Client: The target is bacterial glycine cleavage system H protein: MAKELLVPDNLLYTREHEWVLLLQNGNARVGITDYAQHELGDIVHVEMPEVEKRLEKGDTAAEIESVKSVASVYAPVTGTVVACNESLDPADVNGNPYDKGWLFEMSCDTTDGLLNPTEYRGIIS

The starting antibody Fv is: VH: QVQLQETGGGLVQPGGSMKISCVTSGFTFSKYSMSWVRQSPGKGLEWVAEILHYIFPDTTYYAPSVKGRFTVSRDDSQNMVYLQMNNLRAEDTGIYYCAQFERKKKSFAYWGQGTTVTVSS VL: DIVLTQTPLTLPVSPGQRATISCRASQSLLLLTTNVLNWYQQKPGQPPKLLVHAASNLASGVPARFSGSGSGTDFTLTIHPVEPEDFATYYCQQTRDYPFTFGGGTKLEIK

Computed backbone of the complex, before any changes:
Amino acid sequence: MAKELLVPDNLLYTREHEWVLLLQNGNARVGITDYAQHELGDIVHVEMPEVEKRLEKGDTAAEIESVKSVASVYAPVTGTVVACNESLDPADVNGNPYDKGWLFEMSCDTTDGLLNPTEYRGIIS
Amino acid sequence: QVQLQETGGGLVQPGGSMKISCVTSGFTFSKYSMSWVRQSPGKGLEWVAEILHYIFPDTTYYAPSVKGRFTVSRDDSQNMVYLQMNNLRAEDTGIYYCAQFERKKKSFAYWGQGTTVTVSS
Amino acid sequence: DIVLTQTPLTLPVSPGQRATISCRASQSLLLLTTNVLNWYQQKPGQPPKLLVHAASNLASGVPARFSGSGSGTDFTLTIHPVEPEDFATYYCQQTRDYPFTFGGGTKLEIK
């Protein structure tokens, strides 16, 4: 269908097109939205953050290289990187951005400033 | 010091062929995408072709006006980029610049001095 | 193809004055968080020189009297104050999508 930009209701978002899943242990799983992968085109490489690196909200955490561009993935919260998706196939960032296409997980003290799904839909409309 | 130098221009008849070259120095050539941009008095600046850096081997893009007639290529061991131009037309006349494309900024910071291609009977 | 329309074609100004050059795109140049619009200066017999990338970021070594602004489809290059070395032709360029395209140019002339 022509309109296939998904914005799951169980996630939080940034204005920079990252999604955040709050995990049961209180950590945050991070990826890029369906909108962002669509705009970037085919993704061929992801440069992950170092595990145990401390990041402030808004710091560059990862980089994505697509056919169209090189894009930064910004830390959505302040915290420490606890894991990266070691089995990531870059094509899953395009085809399955909210599940298999996750990028990294980090500790999360606060979700202040993150957008709910309704607010994020308003940004990409 | 980044340096780009185009060579190989000259006079060619319509329907003819020509290959122009750009030698580069002062940067790690294989890490940069390279473009050809031409300029004519009546049409101004026109992006012509691009060849991507080493992560995307053999990946090229062309302006619609030249697609199928022009081929961009590179030799990373010699720091060279090439433009093979076939079936040339009068509207291909102009100054051809070689330019370094920075993918993060998506801009052309370094340009050569240009080589002139004249397509005329 | 994204068409860029520059106005004016010729801009007569005196040194010390403000020059304002407009570039309008046929579609939005926004790619995620970046407006992918560049400005170049060109003097006779020379290649273009990058002035601004991403609509508003000055390239290294470009004097602060140059500024870029705008978003979406409407962009502006401002020169204030105009210096004698600034008389040249100015081009906008989009690199959001292939084919990359340039505006038609604005010639800044001494009044």
């Amino acid at each position: 269908m022509a309109k296939e930009l998904l914005v799951p209701d169980n996630l939080l978002y940034t204005r920079e097109h990252e999604w955040v899943l709050l995990l049961q242990n209180g950590n945050a799983r991070v990826g890029i939205t369906d909108y962002a992968q669509h705009e970037l085109g085919d993704i061929v490489h992801v440069e992950m953050p170092e595990v145990e690196k401390r990041l402030e909200k808004g710091d560059t955490a990862a980089e994505i290289e697509s056919v169209k561009s090189v894009a930064s993935v910004y830390a959505p919260v302040t915290g420490t990187v606890v894991a990266c998706n070691e089995s990531l196939d870059p094509a899953d960032v395009n085809g399955n951005p909210y599940d298999k296409g996750w990028l990294f997980e980090m500790s999360c003290d606060t979700t202040d400033g993150l957008l709910n799904p309704t607010e994020y839909r308003g940004i990409i409309s | 010091q980044v340096q780009l130098q185009e060579t190989g221009g000259g006079l060619v008849q319509p329907g003819g062929s020509m290959k122009i070259s750009c030698v580069t120095s002062g940067f790690t050539f294989s890490k940069y995408s390279m473009s050809w941009v031409r300029q004519s008095p009546g049409k101004g600046l026109e992006w012509v072709a691009e060849i991507l850096h080493y992560i995307f081997p053999d990946t090229t893009y062309y302006a619609p006006s030249v697609k199928g007639r022009f081929t961009v290529s590179r030799d990373d061991s010699q720091n060279m980029v090439y433009l093979q131009m076939n079936n040339l037309r009068a509207e291909d006349t102009g100054i051809y610049y070689c330019a370094q494309f920075e993918r993060k900024k998506k801009s052309f910071a370094y340009w050569g001095q240009g080589t002139t291609v004249t397509v005329s009977s | 193809d994204i068409v860029l329309t520059q106005t004016p074609l010729t801009l007569p100004v005196s040194p010390g004055q403000r020059a304002t050059i407009s570039c309008r795109a046929s579609q939005s140049l926004l790619l995620l968080t970046t407006n992918v619009l560049n400005w170049y200066q060109q003097k006779p017999g020379q290649p273009p020189k990058l002035l601004v990338h991403a609509a508003s970021n000055l390239a290294s070594g470009v004097p602060a009297r140059f500024s870029g602004s705008g978003s979406g489809t409407d962009f502006t290059l401002t020169i204030h104050p105009v210096e004698p070395e600034d008389f040249a032709t100015y081009y906008c360029q989009q690199t959001r999508d292939y084919p990359f395209t340039f505006g038609g140019g604005t010639k800044l002339e001494i009044k």

What is the site like?

Consultant: It includes acidic E16, E39, E63 and E65, basic K68, and nonpolar L40, V44, V67 and V70. Target residues have no prefix, while H: and L: mark the antibody's heavy and light chains, each numbered sequentially. All structures and binding changes here are computed predictions, unconfirmed by measurement.

Client: Call the best design so far the template. What do H:R103Q and L:L32D do to it?

Consultant: They make a far poorer predicted binder. In the template, H:R103 forms a salt bridge with E65, and L:L32 nestles among H17, Y35, A36, E39 and L40. This candidate cannot be placed reliably, but losing the bridge and burying a carboxylate near E39 could both hurt.

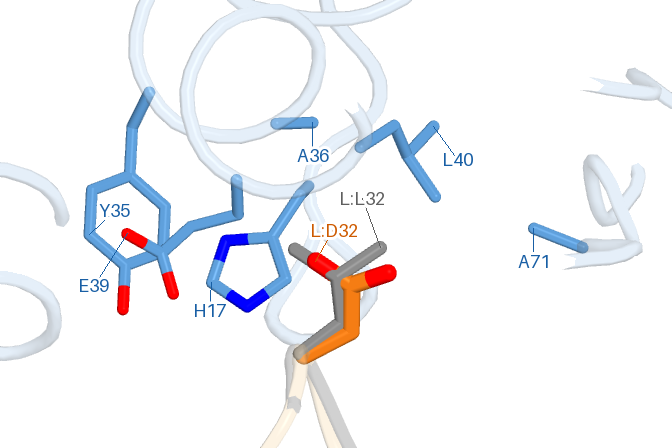
L:L32D is overlaid on the template's pose near H17, E39 and L40, with the old side chain gray, the new orange and target residues blue. Throughout, dashed lines are the polar contacts of just the one model drawn; the description keeps to bonds found in a majority of the models.

Client: What about H:H53Y with L:T33S?

Consultant: That candidate is a poorer predicted binder. Tyrosine keeps histidine's hydrogen bond to E65 and adds packing, while serine loses threonine's contact with E16 and only grazes H17. That loss may matter, though neither mutation is isolated.

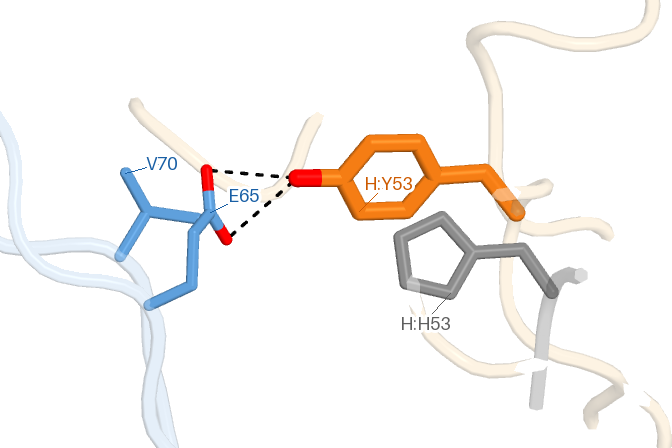
H:H53Y is shown beside E65 and V70.

Client: And H:F56M with H:K104P?

Consultant: The pair gives a poorer predicted binder. Methionine retains the ring's contacts with V44 and E65, but not S66 and V67. Proline removes lysine's salt bridge to E63 and most of its packing against V70. Either could be responsible.

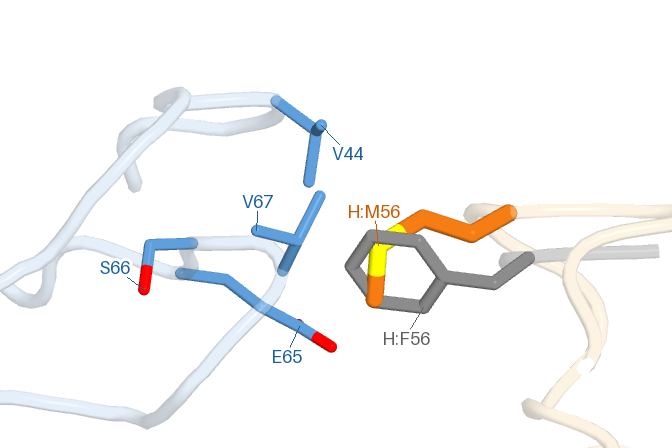
H:F56M appears with V44, E65, S66 and V67.

Client: How does H:R103K fare?

Consultant: Predicted binding is about the same, so the template stays. Lysine preserves the E65 salt bridge and the hydrogen bond to the S66 backbone, suggesting either positive side chain serves. Its added contacts, including S69 and V70, bring no clear benefit.

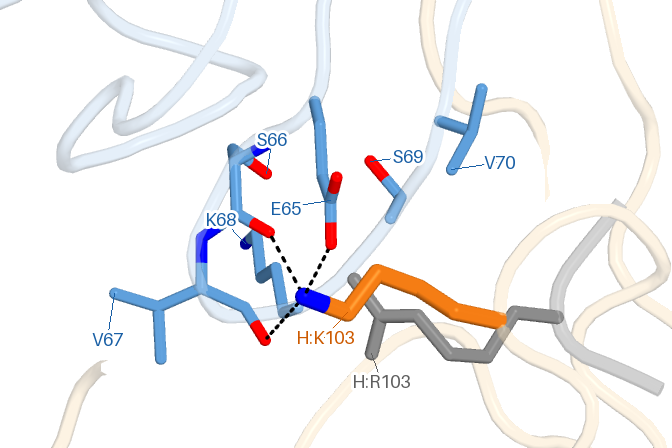
H:R103K lies along target residues E65 to V70.

Client: And H:F56I?

Consultant: It is a comparable predicted binder and is not kept. Isoleucine rests against V44 and E65 without reaching S66 or V67, so those contacts seem dispensable here. New packing of H:I55 against H45 and H:R103 against E65 may compensate.

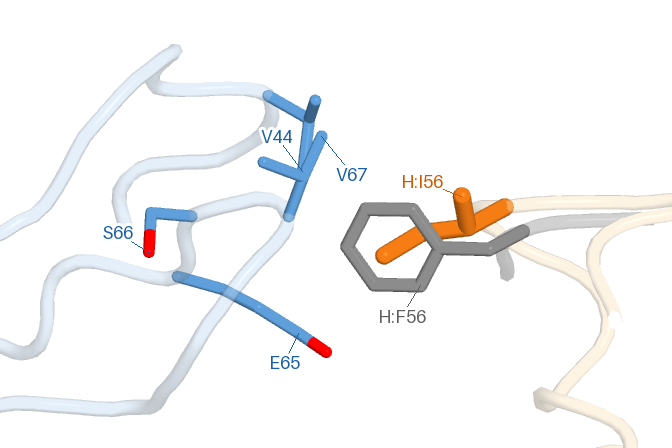
H:F56I is drawn with V44, E65, S66 and V67.

Client: What happens with L:L32Y and L:D97N?

Consultant: The result is a far poorer predicted binder, with no dependable bound arrangement. Tyrosine may be too bulky for leucine's niche, and asparagine lacks the charge that pairs L:D97 with K68.

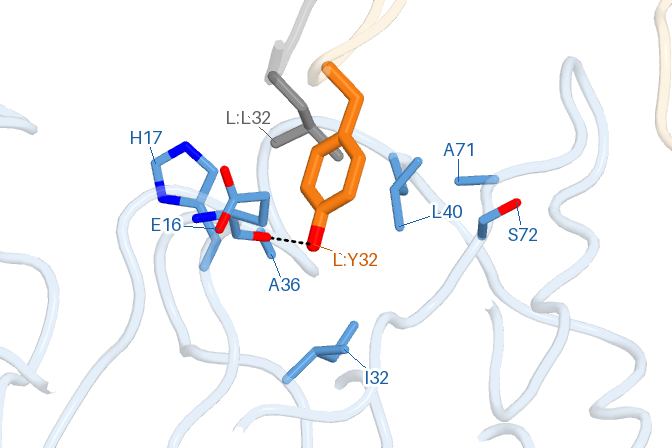
L:L32Y is shown near H17, A36, L40 and A71.

Client: What about L:T33I?

Consultant: This is a better predicted binder and becomes the template. Isoleucine keeps threonine's contact with E16 and also reaches Y74. A larger nonpolar side chain probably covers this patch more fully.

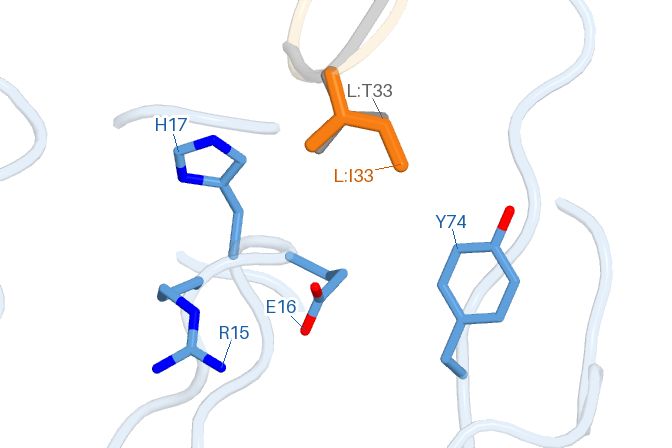
L:T33I appears beside R15, E16, H17 and Y74.

Client: And L:L31T with L:L32M?

Consultant: Together they yield a much poorer predicted binder. Both template leucines lean on E39, with L:L32 also filling the space by H17 and L40. The candidate's placement is uncertain, but a shorter polar residue beside a more flexible one could loosen that fit.

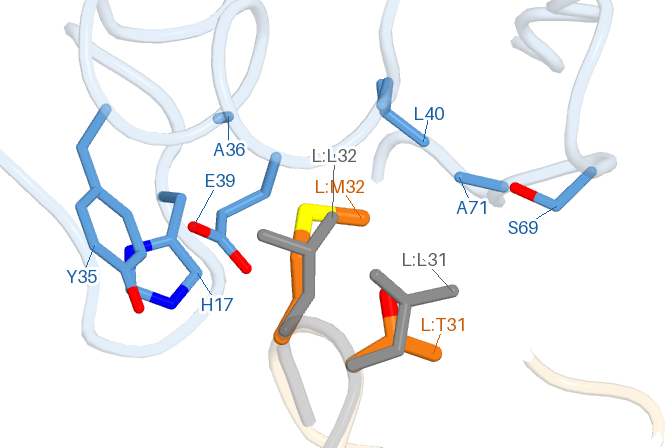
L:L31T and L:L32M are shown near H17, Y35, E39 and L40.

Client: How about H:F56Y?

Consultant: Tyrosine makes a poorer predicted binder. It gains a hydrogen bond to E65 and loses S66 and V67. Since isoleucine loses those harmlessly, the likelier cost is accommodating the hydroxyl or stripping water from it.

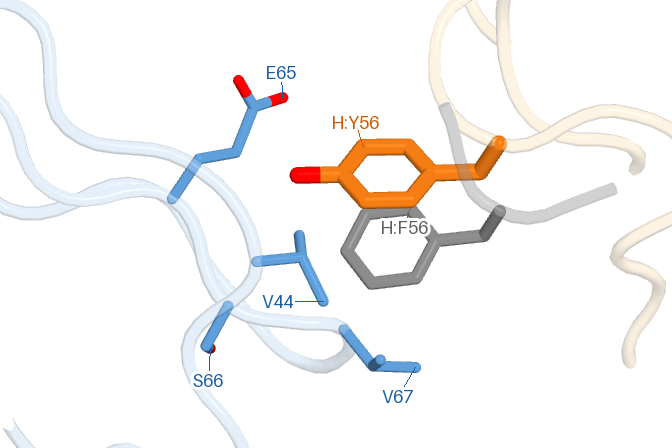
H:F56Y is drawn beside V44, E65, S66 and V67.

Client: What if L:L32Y comes with L:D97G?

Consultant: That is again a far poorer predicted binder, with no trustworthy pose. Glycine cannot replace the K68 salt bridge, and tyrosine may crowd leucine's niche. Both L:L32Y candidates also lose the aspartate, so the blame cannot be divided.

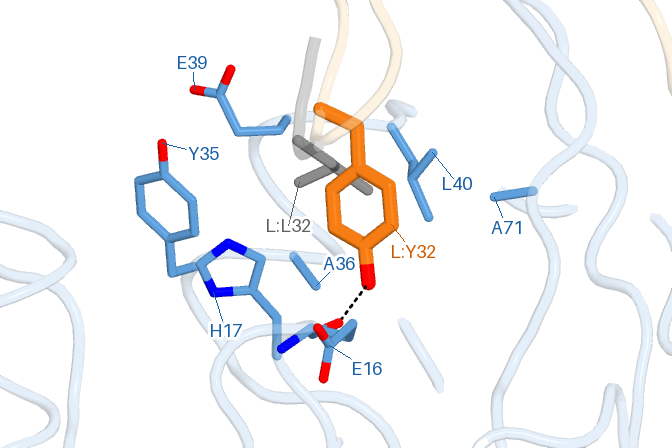
L:L32Y appears among H17, Y35, A36, E39 and L40.

Client: And H:H53N with H:I55L?

Consultant: They give a better predicted binder, and both enter the template. Leucine settles against E65, which isoleucine only brushes, while asparagine gives up histidine's hydrogen bond there. Leucine's different branching may fit better, but its contribution is not isolated.

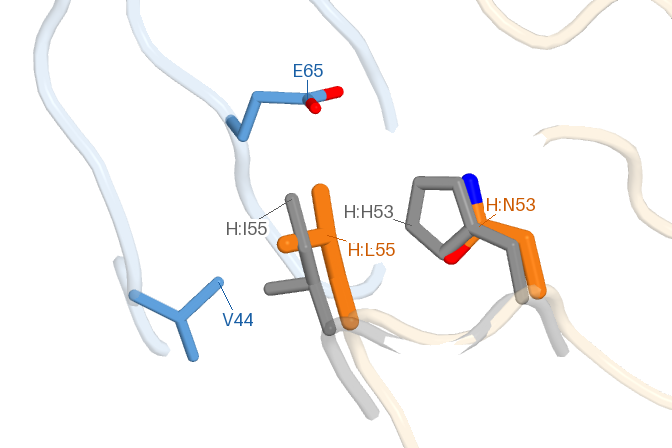
H:H53N and H:I55L are shown with V44 and E65.

Client: What do H:S33D and H:R103K do?

Consultant: This candidate is a better predicted binder, so both carry forward. Lysine keeps arginine's salt bridge and backbone hydrogen bonds, adding packing against E65, S69 and V70. H:N53 gains a hydrogen bond to E65, and H:F56 gains packing there. Aspartate replaces a serine with no stable contact and puts negative charge near E65, normally a liability. With H:R103K alone neutral in an earlier template, the contacts do not fully explain the gain.

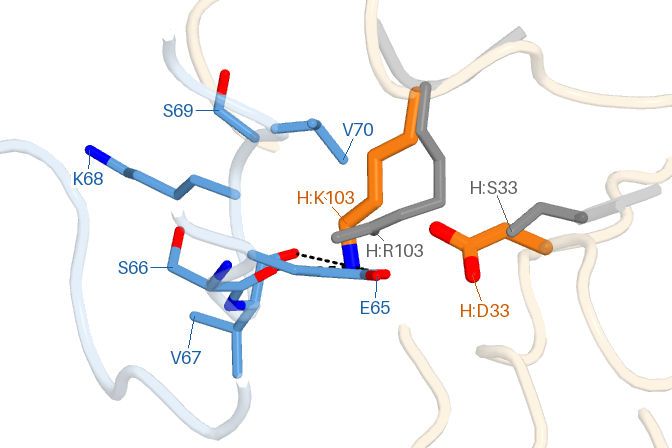
H:S33D and H:R103K appear with target residues E65 to V70.

Client: How does L:D97V fare?

Consultant: It is a poorer predicted binder. Aspartate pairs with K68, whereas valine makes no lasting target contact. This single mutation suggests the salt bridge is useful in this template.

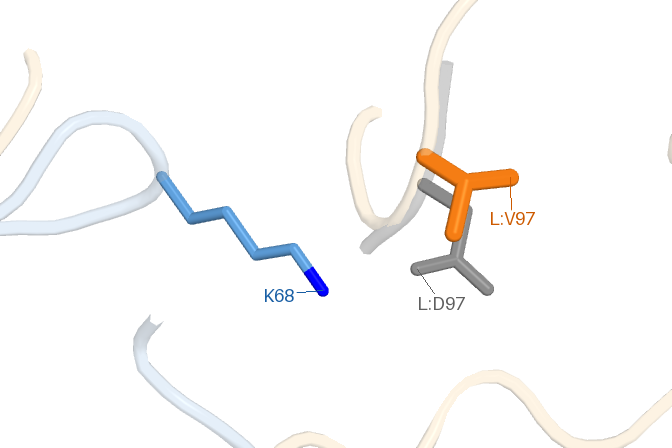
L:D97V is drawn with K68.

Client: And L:L31F with L:Y98F?

Consultant: A better predicted binder results, and both mutations join the template. Where leucine meets only E39, L:F31 spans E39, L40, K68 and S69. L:F98 loses tyrosine's faint touch on V67. Elsewhere, L:R96 no longer sits near the like-charged K68 and H:K103 gains packing on that lysine, though the H:K103 bond to V67 and the L:L32 contact with Y35 disappear. The broader reach of L:F31 is a plausible cause, but neither mutation is tested alone.

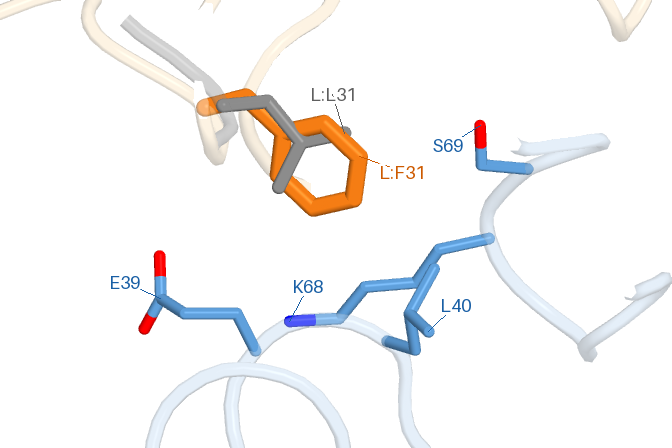
L:L31F is shown beside E39, L40, K68 and S69.

Client: What about L:I33L with L:D97T?

Consultant: That is a far poorer predicted binder. Leucine keeps the E16 contact and adds H17, while threonine loses what is now only a marginal contact with K68. These small shifts do not explain so large a drop.

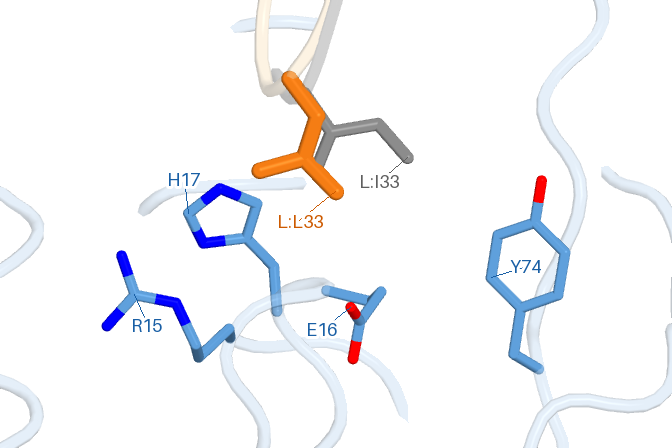
L:I33L appears with R15, E16, H17 and Y74.

Client: And L:F31Y with L:I33N?

Consultant: They produce a much poorer predicted binder. Tyrosine gains a hydrogen bond to the E39 backbone but loses L40. Asparagine merely skims R15, E16 and H17, where isoleucine presses against E16. Both trade nonpolar packing for polarity, which may be the cost.

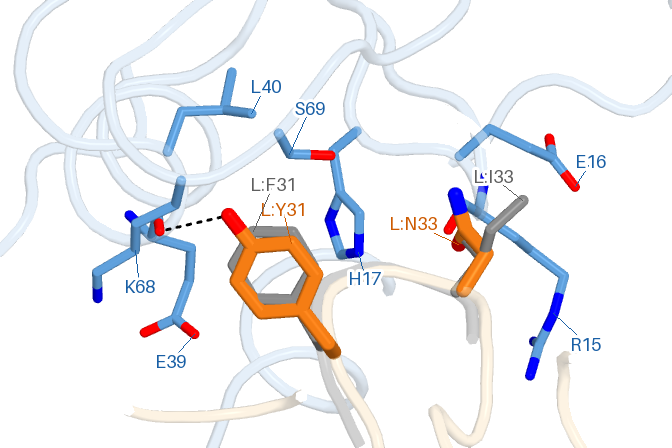
L:F31Y and L:I33N are shown near E16, H17, E39, L40 and K68.

Client: Which design comes out best?

Consultant: The template carrying H:S33D, H:H53N, H:I55L, H:R103K, L:L31F, L:T33I and L:Y98F is a far better predicted binder than the start, with a confidently modelled interface. Its sequence is: VH: QVQLQETGGGLVQPGGSMKISCVTSGFTFSKYDMSWVRQSPGKGLEWVAEILNYLFPDTTYYAPSVKGRFTVSRDDSQNMVYLQMNNLRAEDTGIYYCAQFEKKKKSFAYWGQGTTVTVSS VL: DIVLTQTPLTLPVSPGQRATISCRASQSLLFLITNVLNWYQQKPGQPPKLLVHAASNLASGVPARFSGSGSGTDFTLTIHPVEPEDFATYYCQQTRDFPFTFGGGTKLEIK

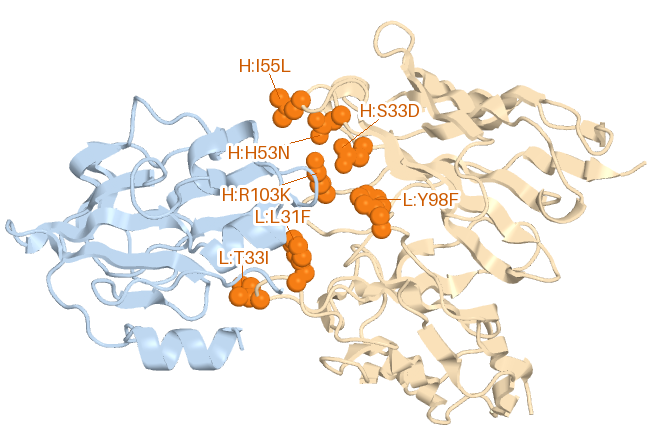
The whole final complex shows the target pale blue, the binder pale orange and the mutated side chains as orange spheres.

Client: So what does this target want from a binder?

Consultant: The predictions favor positive side chains facing its acids: H:K103 at E65, where arginine also serves, H:K104 at E63 and L:R96 at E39. Hydrogen bonds from H:N53 to E65 and from H:K106 to the K68 backbone accompany them.

They also favor closely fitting nonpolar groups. H:L52, H:L55 and H:F56 cover V44 and V67, while L:F31 and L:L32 cover E39 and L40, and L:I33 meets E16.

They argue against tyrosine at H:56, removing L:D97, and, on the evidence of paired mutations only, replacing L:L32 or making its neighbors polar. An extra hydrogen bond alone is no assurance of a better predicted binder.